A leucine in a surface loop of an MGMT family protein from Bacillota sits at the center of this site, with framework and CDR side chains of a nanobody gathered around it. Nearby helices offer further hydrophobic side chains and a pair of neighboring glutamates. Every structure and binding effect described here is computed, not measured.

Target sequence: MEPKNPSEPSFAQRVEEALLQVPPGRVVTYGGLALLAGRPRAARAVGMLMARNPYGELLPCHRVVSASGELSSRSFRQEQARRLRAEGVEVVDFHVDLSRYGWDGRSRS

Starting nanobody: EVQLVESGGGLVQTGDSLRLSCAASGSILSGNTVAWFRQAPGKQRELVARVTSDGTTDYADFAKVRFTISRDTAKQTVYLQMSSLRPEDTAVYYCAVDENFVSYWGQGTQVTVSS

Computed backbone of the complex, before any changes:
């Protein structure tokens, strides 16, 4: 029997699933992703996962910002800003206004 | 150890169809996001098609009508079916998988479409 249980997603898979739900033109924080993934205090763990692939094109990592709305790393933030602006997000000094562009997940419950 | 091996590339004529395969070691294609990218000479690598962990597919505009991505988890293989090939599709095609936010890439397979 495989040690992994494929019917139960890992934390990393839950973060991926949450990230894929963020619509174009919206952003989420590391803490927001942690909450959506079921570990609301795990913002740093989300950050560590995403640091593995900051330029990732398989997942929309460019839509993730800090709690203050600041773009990610110095090496990626120019490209991140470009991708966000292409989706209609206003980026000023590598900062996004979370009151305008923040996405809190689905509220269908 | 993660290995991705692309195959099925080659020289074809405009209008031909071609199926690319990407064989993966272990079970990495189960429940992970998988994609095909391509890189033409002098151009940046670009997404062709993606199938996400939940099975949703996404295509670049140039691929939406002509290409189909599919996954066979039993064989741990992902496919790119390409139809109506054009010279502009000439590129090295790479498969990639994202497992726990780590990306693994194959070495690529060359597709050349003659006019």
């Amino acid at each position: 029997m495989e040690p992994k249980n494929p019917s139960e997603p890992s934390f990393a898979q839950r973060v991926e699933e949450a990230l894929l739900q963020v619509p174009p033109g919206r952003v989420v924080t590391y803490g927001g992703l942690a909450l959506l993934a079921g570990r609301p205090r795990a913002a740093r763990a989300v950050g560590m996962l995403m640091a593995r692939n900051p330029y990732g094109e398989l997942l929309p990592c460019h839509r993730v910002v800090s709690a203050s709305g600041e773009l990610s790393s110095r090496s990626f933030r120019q490209e991140q800003a470009r991708r966000l602006r292409a989706e209609g997000v206003e980026v000023v000094d590598f900062h996004v206004d979370l009151s305008r562009y923040g996405w809190d997940g689905r509220s269908r419950s | 150890e993660v290995q991705l091996v692309e195959s099925g590339g080659g020289l074809v004529q405009t209008g031909d169809s071609l199926r690319l395969s990407c064989a993966a070691s272990g079970s990495i294609l189960s429940g992970n996001t998988v994609a095909w990218f391509r890189q033409a000479p002098g151009k940046q690598r670009e997404l062709v098609a993606r199938v996400t962990s939940d099975g949703t597919t996404d295509y670049a505009d140039f691929a939406k009508v002509r290409f189909t991505i599919s996954r066979d988890t039993a064989k741990q293989t992902v496919y790119l079916q390409m139809s109506s090939l054009r010279p502009e599709d000439t590129a090295v095609y790479y498969c990639a998988v994202d497992e726990n936010f780590v990306s693994y890439w194959g070495q690529g397979t060359q597709v050349t479409v003659s006019s």

Numbering runs sequentially along each chain and follows no antibody scheme. The loop leucine is the target's Leu58, contacted by the binder's Ala35, Phe37, Arg50, Ala96, Asp98 and Trp105. From CDR3, the binder's Phe101 reaches a hydrophobic patch beside it. Each trial mutates the current lead, initially this starting design, and is judged against it.

The first trial, N100I in CDR3, is predicted to bind much more weakly. The binder's Asn100 rests against the target's Ala12 and uses its backbone to hydrogen-bond with the target's Arg52. With isoleucine, the model finds no reliable binding arrangement. Since isoleucine could in principle keep both contacts, they do not explain the loss, though its branched side chain may suit the loop's shape poorly.

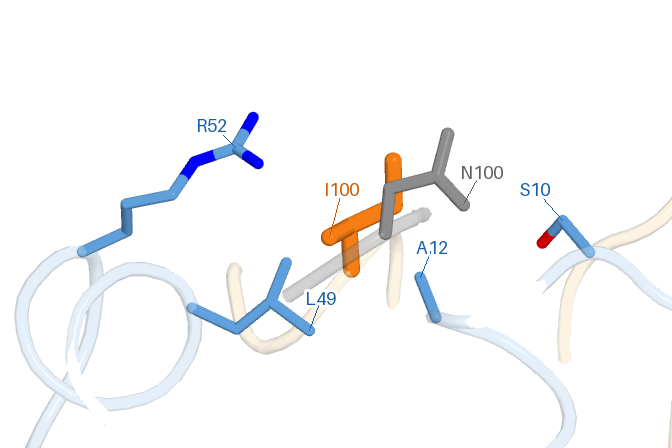
N100I beside the target's Ala12 and Arg52, with the old side chain in gray, the new one in orange and target residues in blue. These views use one predicted model apiece and draw its polar contacts as dashes; only those that persist from model to model count as bonds in the text.

With S53T in CDR2, predicted affinity is about the same. The binder's Ser53 only grazes the target's Glu16, Glu17 and Leu20, and threonine just brushes Glu16. An added methyl group seems to matter little at such a distance, and the current lead keeps serine.

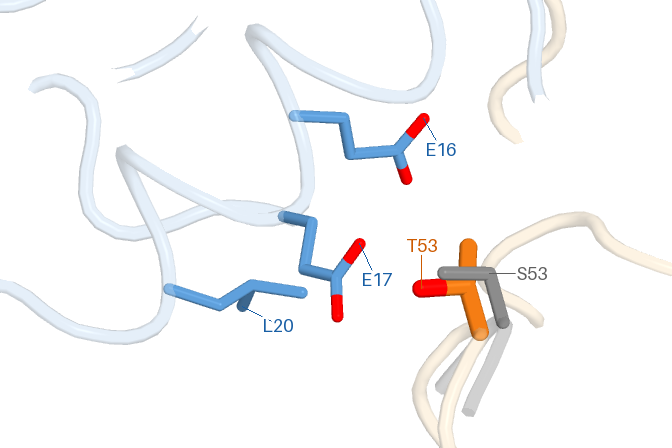
S53T near the target's Glu16, Glu17 and Leu20.

F101M, in CDR3, is predicted to be very harmful. The binder's Phe101 nestles among the target's Val15, Glu16, Leu19, Leu49, Met50 and Leu59, whereas the methionine variant cannot be placed with confidence. Methionine is hydrophobic too, so the patch probably asks for more, such as the breadth and rigidity of a ring.

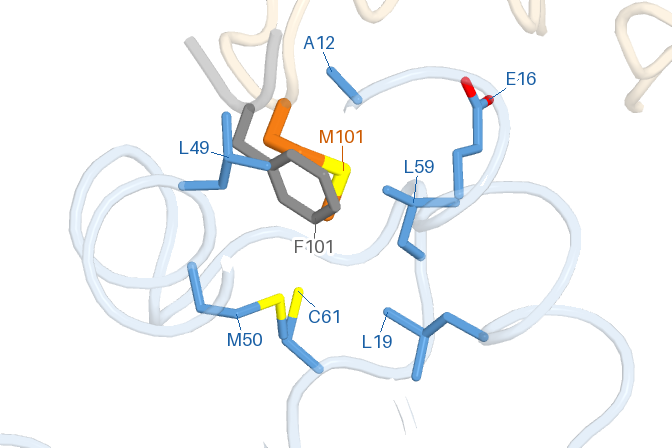
F101M among the target's Glu16, Leu19, Leu49, Met50 and Leu59.

The next trial, D98S in CDR3, is predicted to bind more tightly. The binder's Asp98 lies against the target's Leu58 and Leu59. Serine keeps those contacts and adds a hydrogen bond to the target's Glu16. A carboxylate is likely to be costly between leucines and close to another acid, while a small neutral hydroxyl can donate to that acid. Elsewhere, the binder's Arg50 gains contact with the target's Leu20, its Ser53 bonds to Glu17, and its Phe101 backbone bonds to Glu16. This variant becomes the current lead.

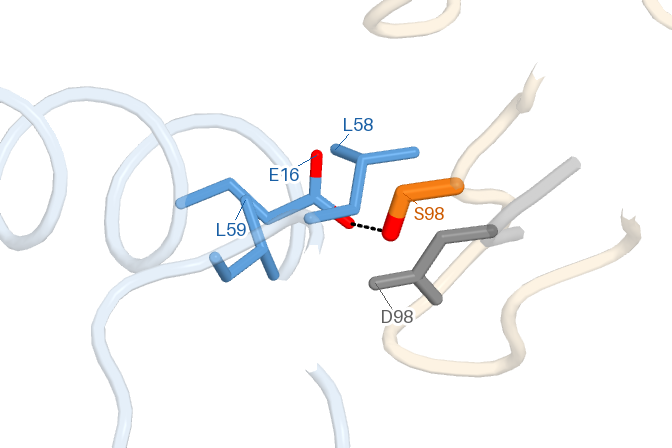
D98S with the target's Glu16, Leu58 and Leu59.

T33R, in CDR1, gives a far lower predicted affinity. In the current lead, the binder's Thr33 fits against the target's Leu20 and Leu58, and with arginine no dependable complex emerges. The target's glutamates are close, but a long, charged side chain probably lacks room between these leucines.

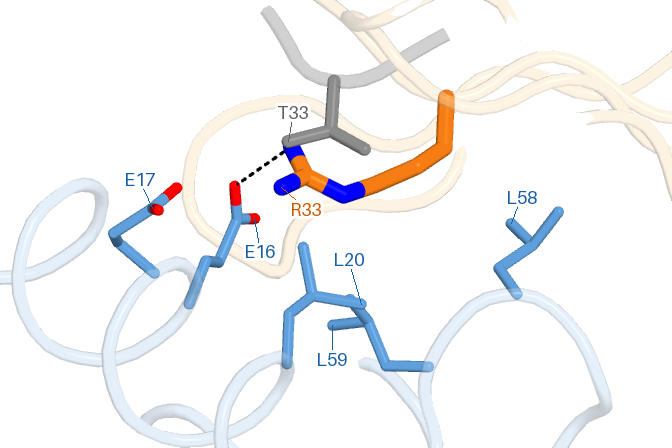
T33R near the target's Glu16, Glu17, Leu20 and Leu58.

Combining R50Q in CDR2 with N100M and F101Y in CDR3 is predicted to weaken binding severely. The binder's Arg50 had touched the target's Leu20 and hydrogen-bonded to the backbone of Leu58. The binder's Asn100 and Phe101 had covered the target's Ala12, Arg52 and hydrophobic patch. The variant has no trustworthy placement, and the loss cannot be assigned to any one mutation, including the tyrosine.

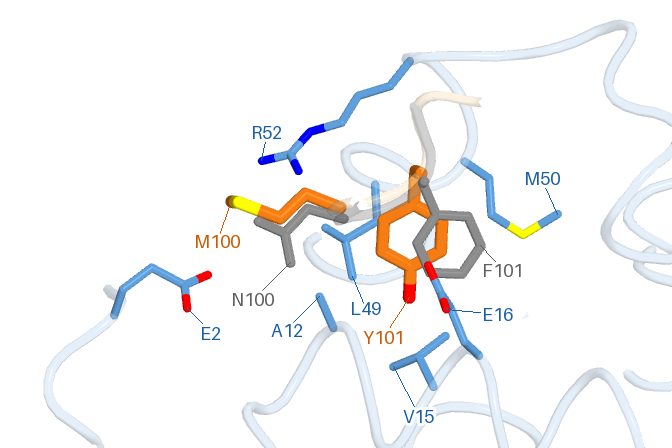
F101Y and N100M, overlaid on the earlier design's pose, near the target's Ala12, Glu16, Leu49, Met50 and Arg52.

F101D alone is predicted to bind far more weakly. It removes the ring that lies against the target's Val15, Leu19, Leu49, Met50 and Leu59, and the model no longer settles on a complex. A short, charged side chain would presumably leave the patch unfilled while bringing a negative charge near the target's Glu16.

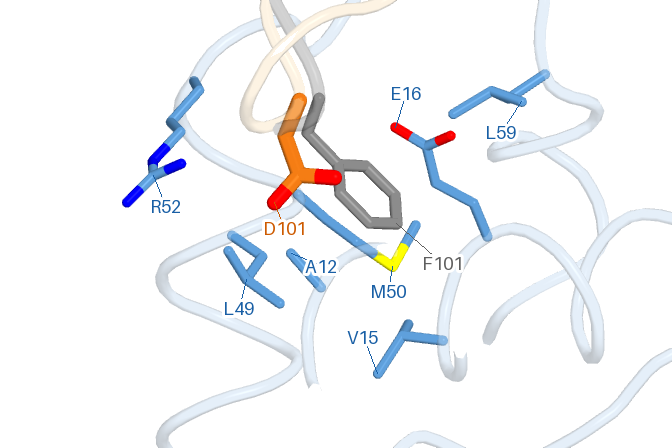
F101D, overlaid on the earlier design's pose, among the target's Val15, Glu16, Leu49, Met50 and Leu59.

When R50W, F101D and S103G are made together, predicted affinity is again much lower. They replace the binder side chains that bond to the target's Leu58 backbone, fill its hydrophobic patch and bond to its Asn53, respectively. The resulting geometry is too uncertain to read. Because F101D causes such a loss by itself, this trial says little about the other two mutations.

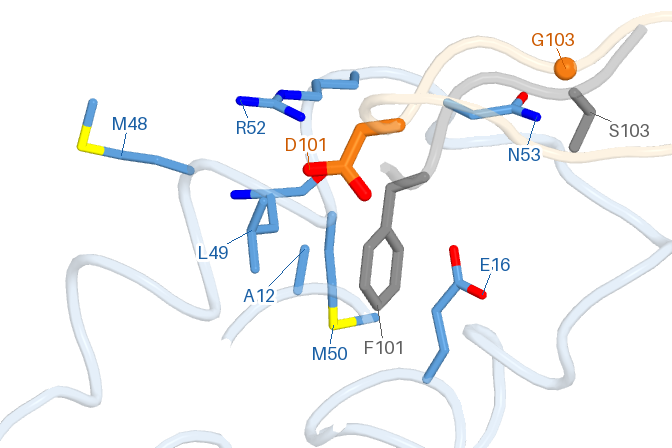
F101D and S103G, overlaid on the earlier design's pose, near the target's Leu49, Met50, Arg52 and Asn53.

S53R, in CDR2, is predicted to be helpful. The binder's Ser53 makes a hydrogen bond to the target's Glu17. Arginine forms a salt bridge with that glutamate, lies along the target's Pro9 and Gln13, and hydrogen-bonds to the backbone of its Ser7. Length and positive charge, neither of which threonine offered, probably let it use this acidic edge of the site. The binder's Phe101 loses its backbone bond to the target's Glu16, but the variant takes over as the current lead.

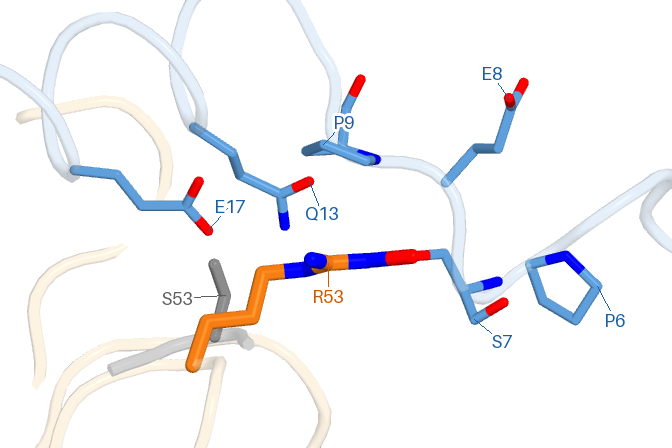
S53R with the target's Ser7, Pro9, Gln13 and Glu17.

S98D restores the original aspartate in CDR3 and is predicted to bind more weakly. The binder's residue 98 still touches the target's Leu58 but gives up its hydrogen bond to Glu16. A new contact between the binder's Trp105 and the target's Leu58 does not make up the difference. Both directions of this exchange suggest that a neutral donor suits the position better than an acid, so serine stays.

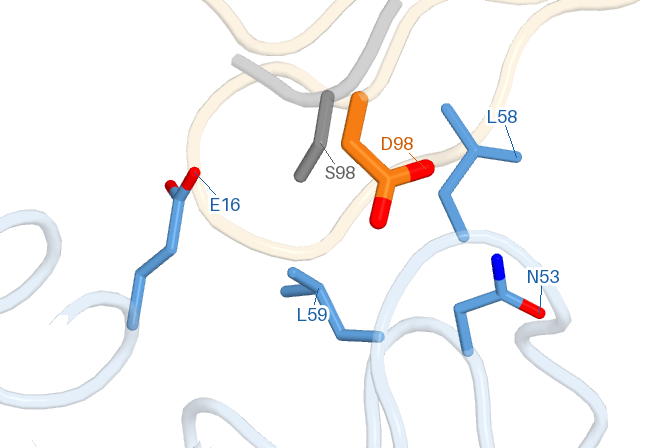
S98D near the target's Glu16, Leu58 and Leu59.

For T33W in CDR1, predicted affinity is lower. The binder's Thr33 now hydrogen-bonds to the target's Glu16 and touches Leu58. Tryptophan spreads over the target's Leu20, Leu58 and Leu59 but loses that bond. The backbones of the binder's Asn100 and Phe101 pick up Glu16, while its Thr52 leaves the target's Leu20 and its Arg53 leaves Gln13. Taken with the arginine variant, this suggests that bulk at position 33 disturbs the surrounding fit.

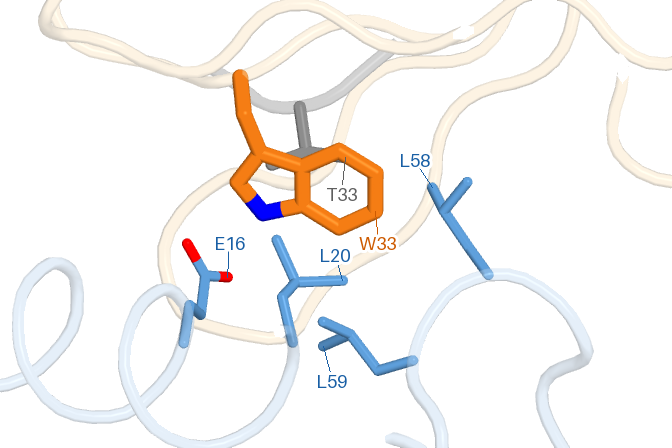
T33W with the target's Glu16, Leu20, Leu58 and Leu59.

The CDR3 combination N100G, F101G and S103T is predicted to be highly harmful. It strips away the binder side chains that meet the target's Ala12 and hydrophobic patch, and alters the one bonded to the target's Asn53. No convincing complex remains. Losing the ring could be enough, and adjacent glycines may loosen the loop, but these effects cannot be separated.

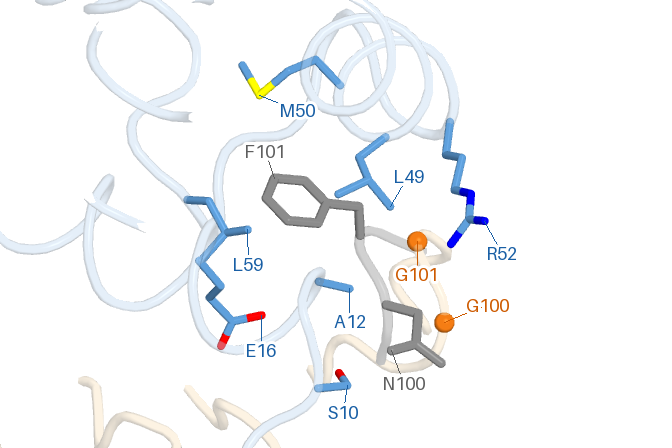
F101G and N100G, overlaid on the earlier design's pose, near the target's Ala12, Leu49, Met50, Arg52 and Leu59.

F101Q is predicted to bind much more weakly. Where the binder's phenylalanine spans the target's Val15, Leu19, Leu49, Met50 and Leu59, glutamine yields no reliable placement. Its flexible, polar side chain is probably a poor match for this surface even without a charge.

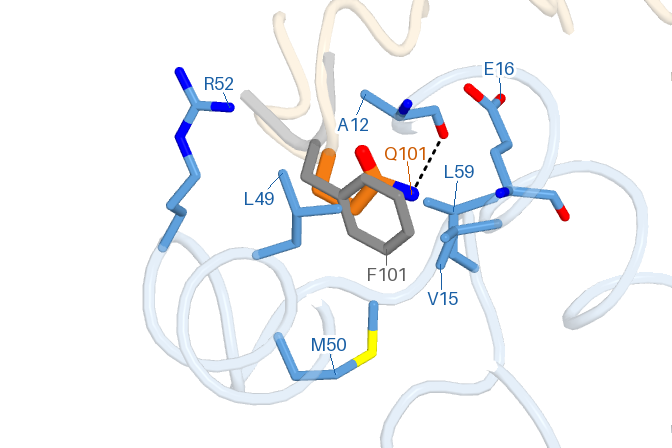
F101Q among the target's Val15, Leu49, Met50 and Leu59.

F101I also lowers predicted affinity, though less drastically. Isoleucine retains contact with the target's Glu16, Leu49, Met50 and Leu59, and its backbone bonds to Glu16 and Asn53. It no longer reaches the target's Val15, Leu19 or Arg52, and the binder's Thr52 slips off the target's Leu20. A compact, branched hydrophobe seems to fill part of the space, perhaps more firmly than flexible methionine, but the ring covers more.

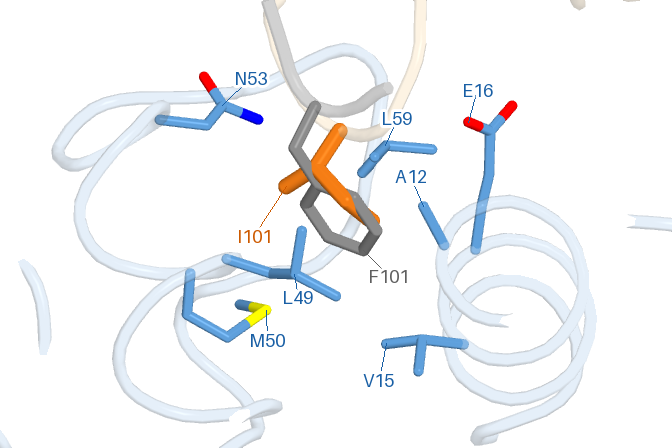
F101I with the target's Glu16, Leu49, Met50, Asn53 and Leu59.

N32Q, in CDR1, is predicted to be harmful. The binder's Asn32 only skims the target's Gln13, and glutamine makes no consistent contact, so the direct contacts explain little. The effect may pass through its neighbors: the binder's Thr33 loses its bond to the target's Glu16, and its Arg53 comes away from Gln13. The binder's Asn100 and Phe101 gain backbone bonds to Glu16, which again accompany a lower predicted affinity.

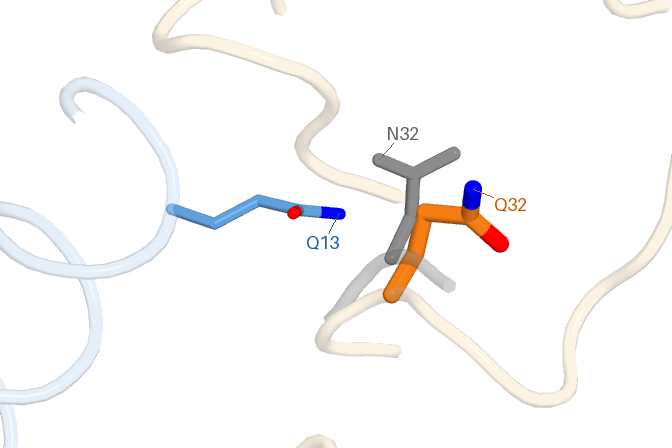
N32Q near the target's Gln13.

With T52S, D54G and T56I together in CDR2, the nanobody is predicted to bind more tightly. Beforehand, the binder's Thr52 touches the target's Leu20, while its Asp54 and Thr56 make no lasting contact. Afterward, Ser52 and the Gly54 backbone both hydrogen-bond to the target's Glu17, and Ile56 lies across the target's Glu17, Leu20 and Gln21. The binder's Thr33 also gains the target's Leu20, while its Arg53 gives up the salt bridge to Glu17. Removing an acid near a glutamate and covering a leucine are both plausible benefits, but no mutation can be credited alone. All three are kept.

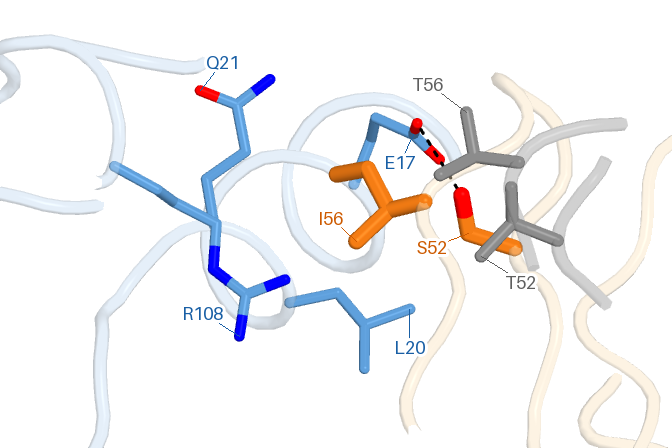
T56I and T52S with the target's Glu17, Leu20 and Gln21.

This variant is the best design overall. It carries T52S, S53R, D54G, T56I and D98S, has a confidently modelled interface, and is predicted to bind much more tightly than the starting nanobody.

Final nanobody: EVQLVESGGGLVQTGDSLRLSCAASGSILSGNTVAWFRQAPGKQRELVARVSRGGITDYADFAKVRFTISRDTAKQTVYLQMSSLRPEDTAVYYCAVSENFVSYWGQGTQVTVSS

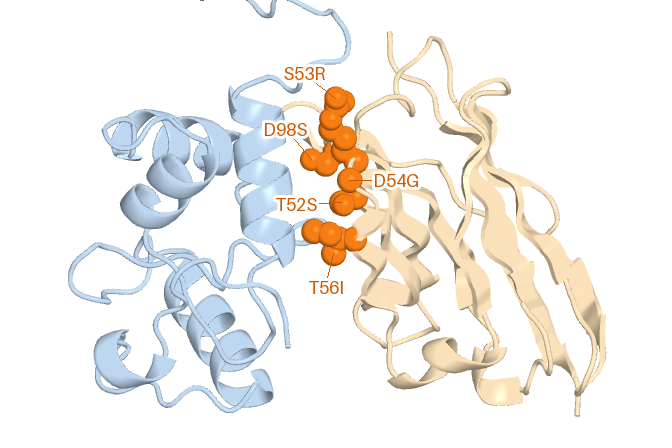
The whole final complex, with the target in pale blue, the binder in pale orange and side chains that differ from the start as orange spheres.

The predictions favor a binder that surrounds the target's Leu58, as Phe37, Arg50, Ala96 and Ser98 do, and fills the patch around the target's Val15, Leu49, Met50 and Leu59 with phenylalanine at position 101. Beside that ring, they favor keeping the binder's Asn100. The target's Glu16 is best served by small hydroxyl side chains at binder positions 33 and 98. In CDR2, they favor a long, basic side chain at 53 reaching toward the target's Ser7, Pro9 and Gln13. They also favor Ser52, Gly54 and Ile56 as a set, supplying hydrogen bonds to the target's Glu17 and hydrophobic cover for its Leu20. The final model adds salt bridges from the binder's Arg45 to the target's Glu57 and from the binder's Asp58 to the target's Arg108, though neither is tested by mutation. What the predictions disfavor in the binder is an acid at 98, bulk at 33, glutamine at 32, isoleucine at 100, and a polar or aliphatic substitute for the ring at 101.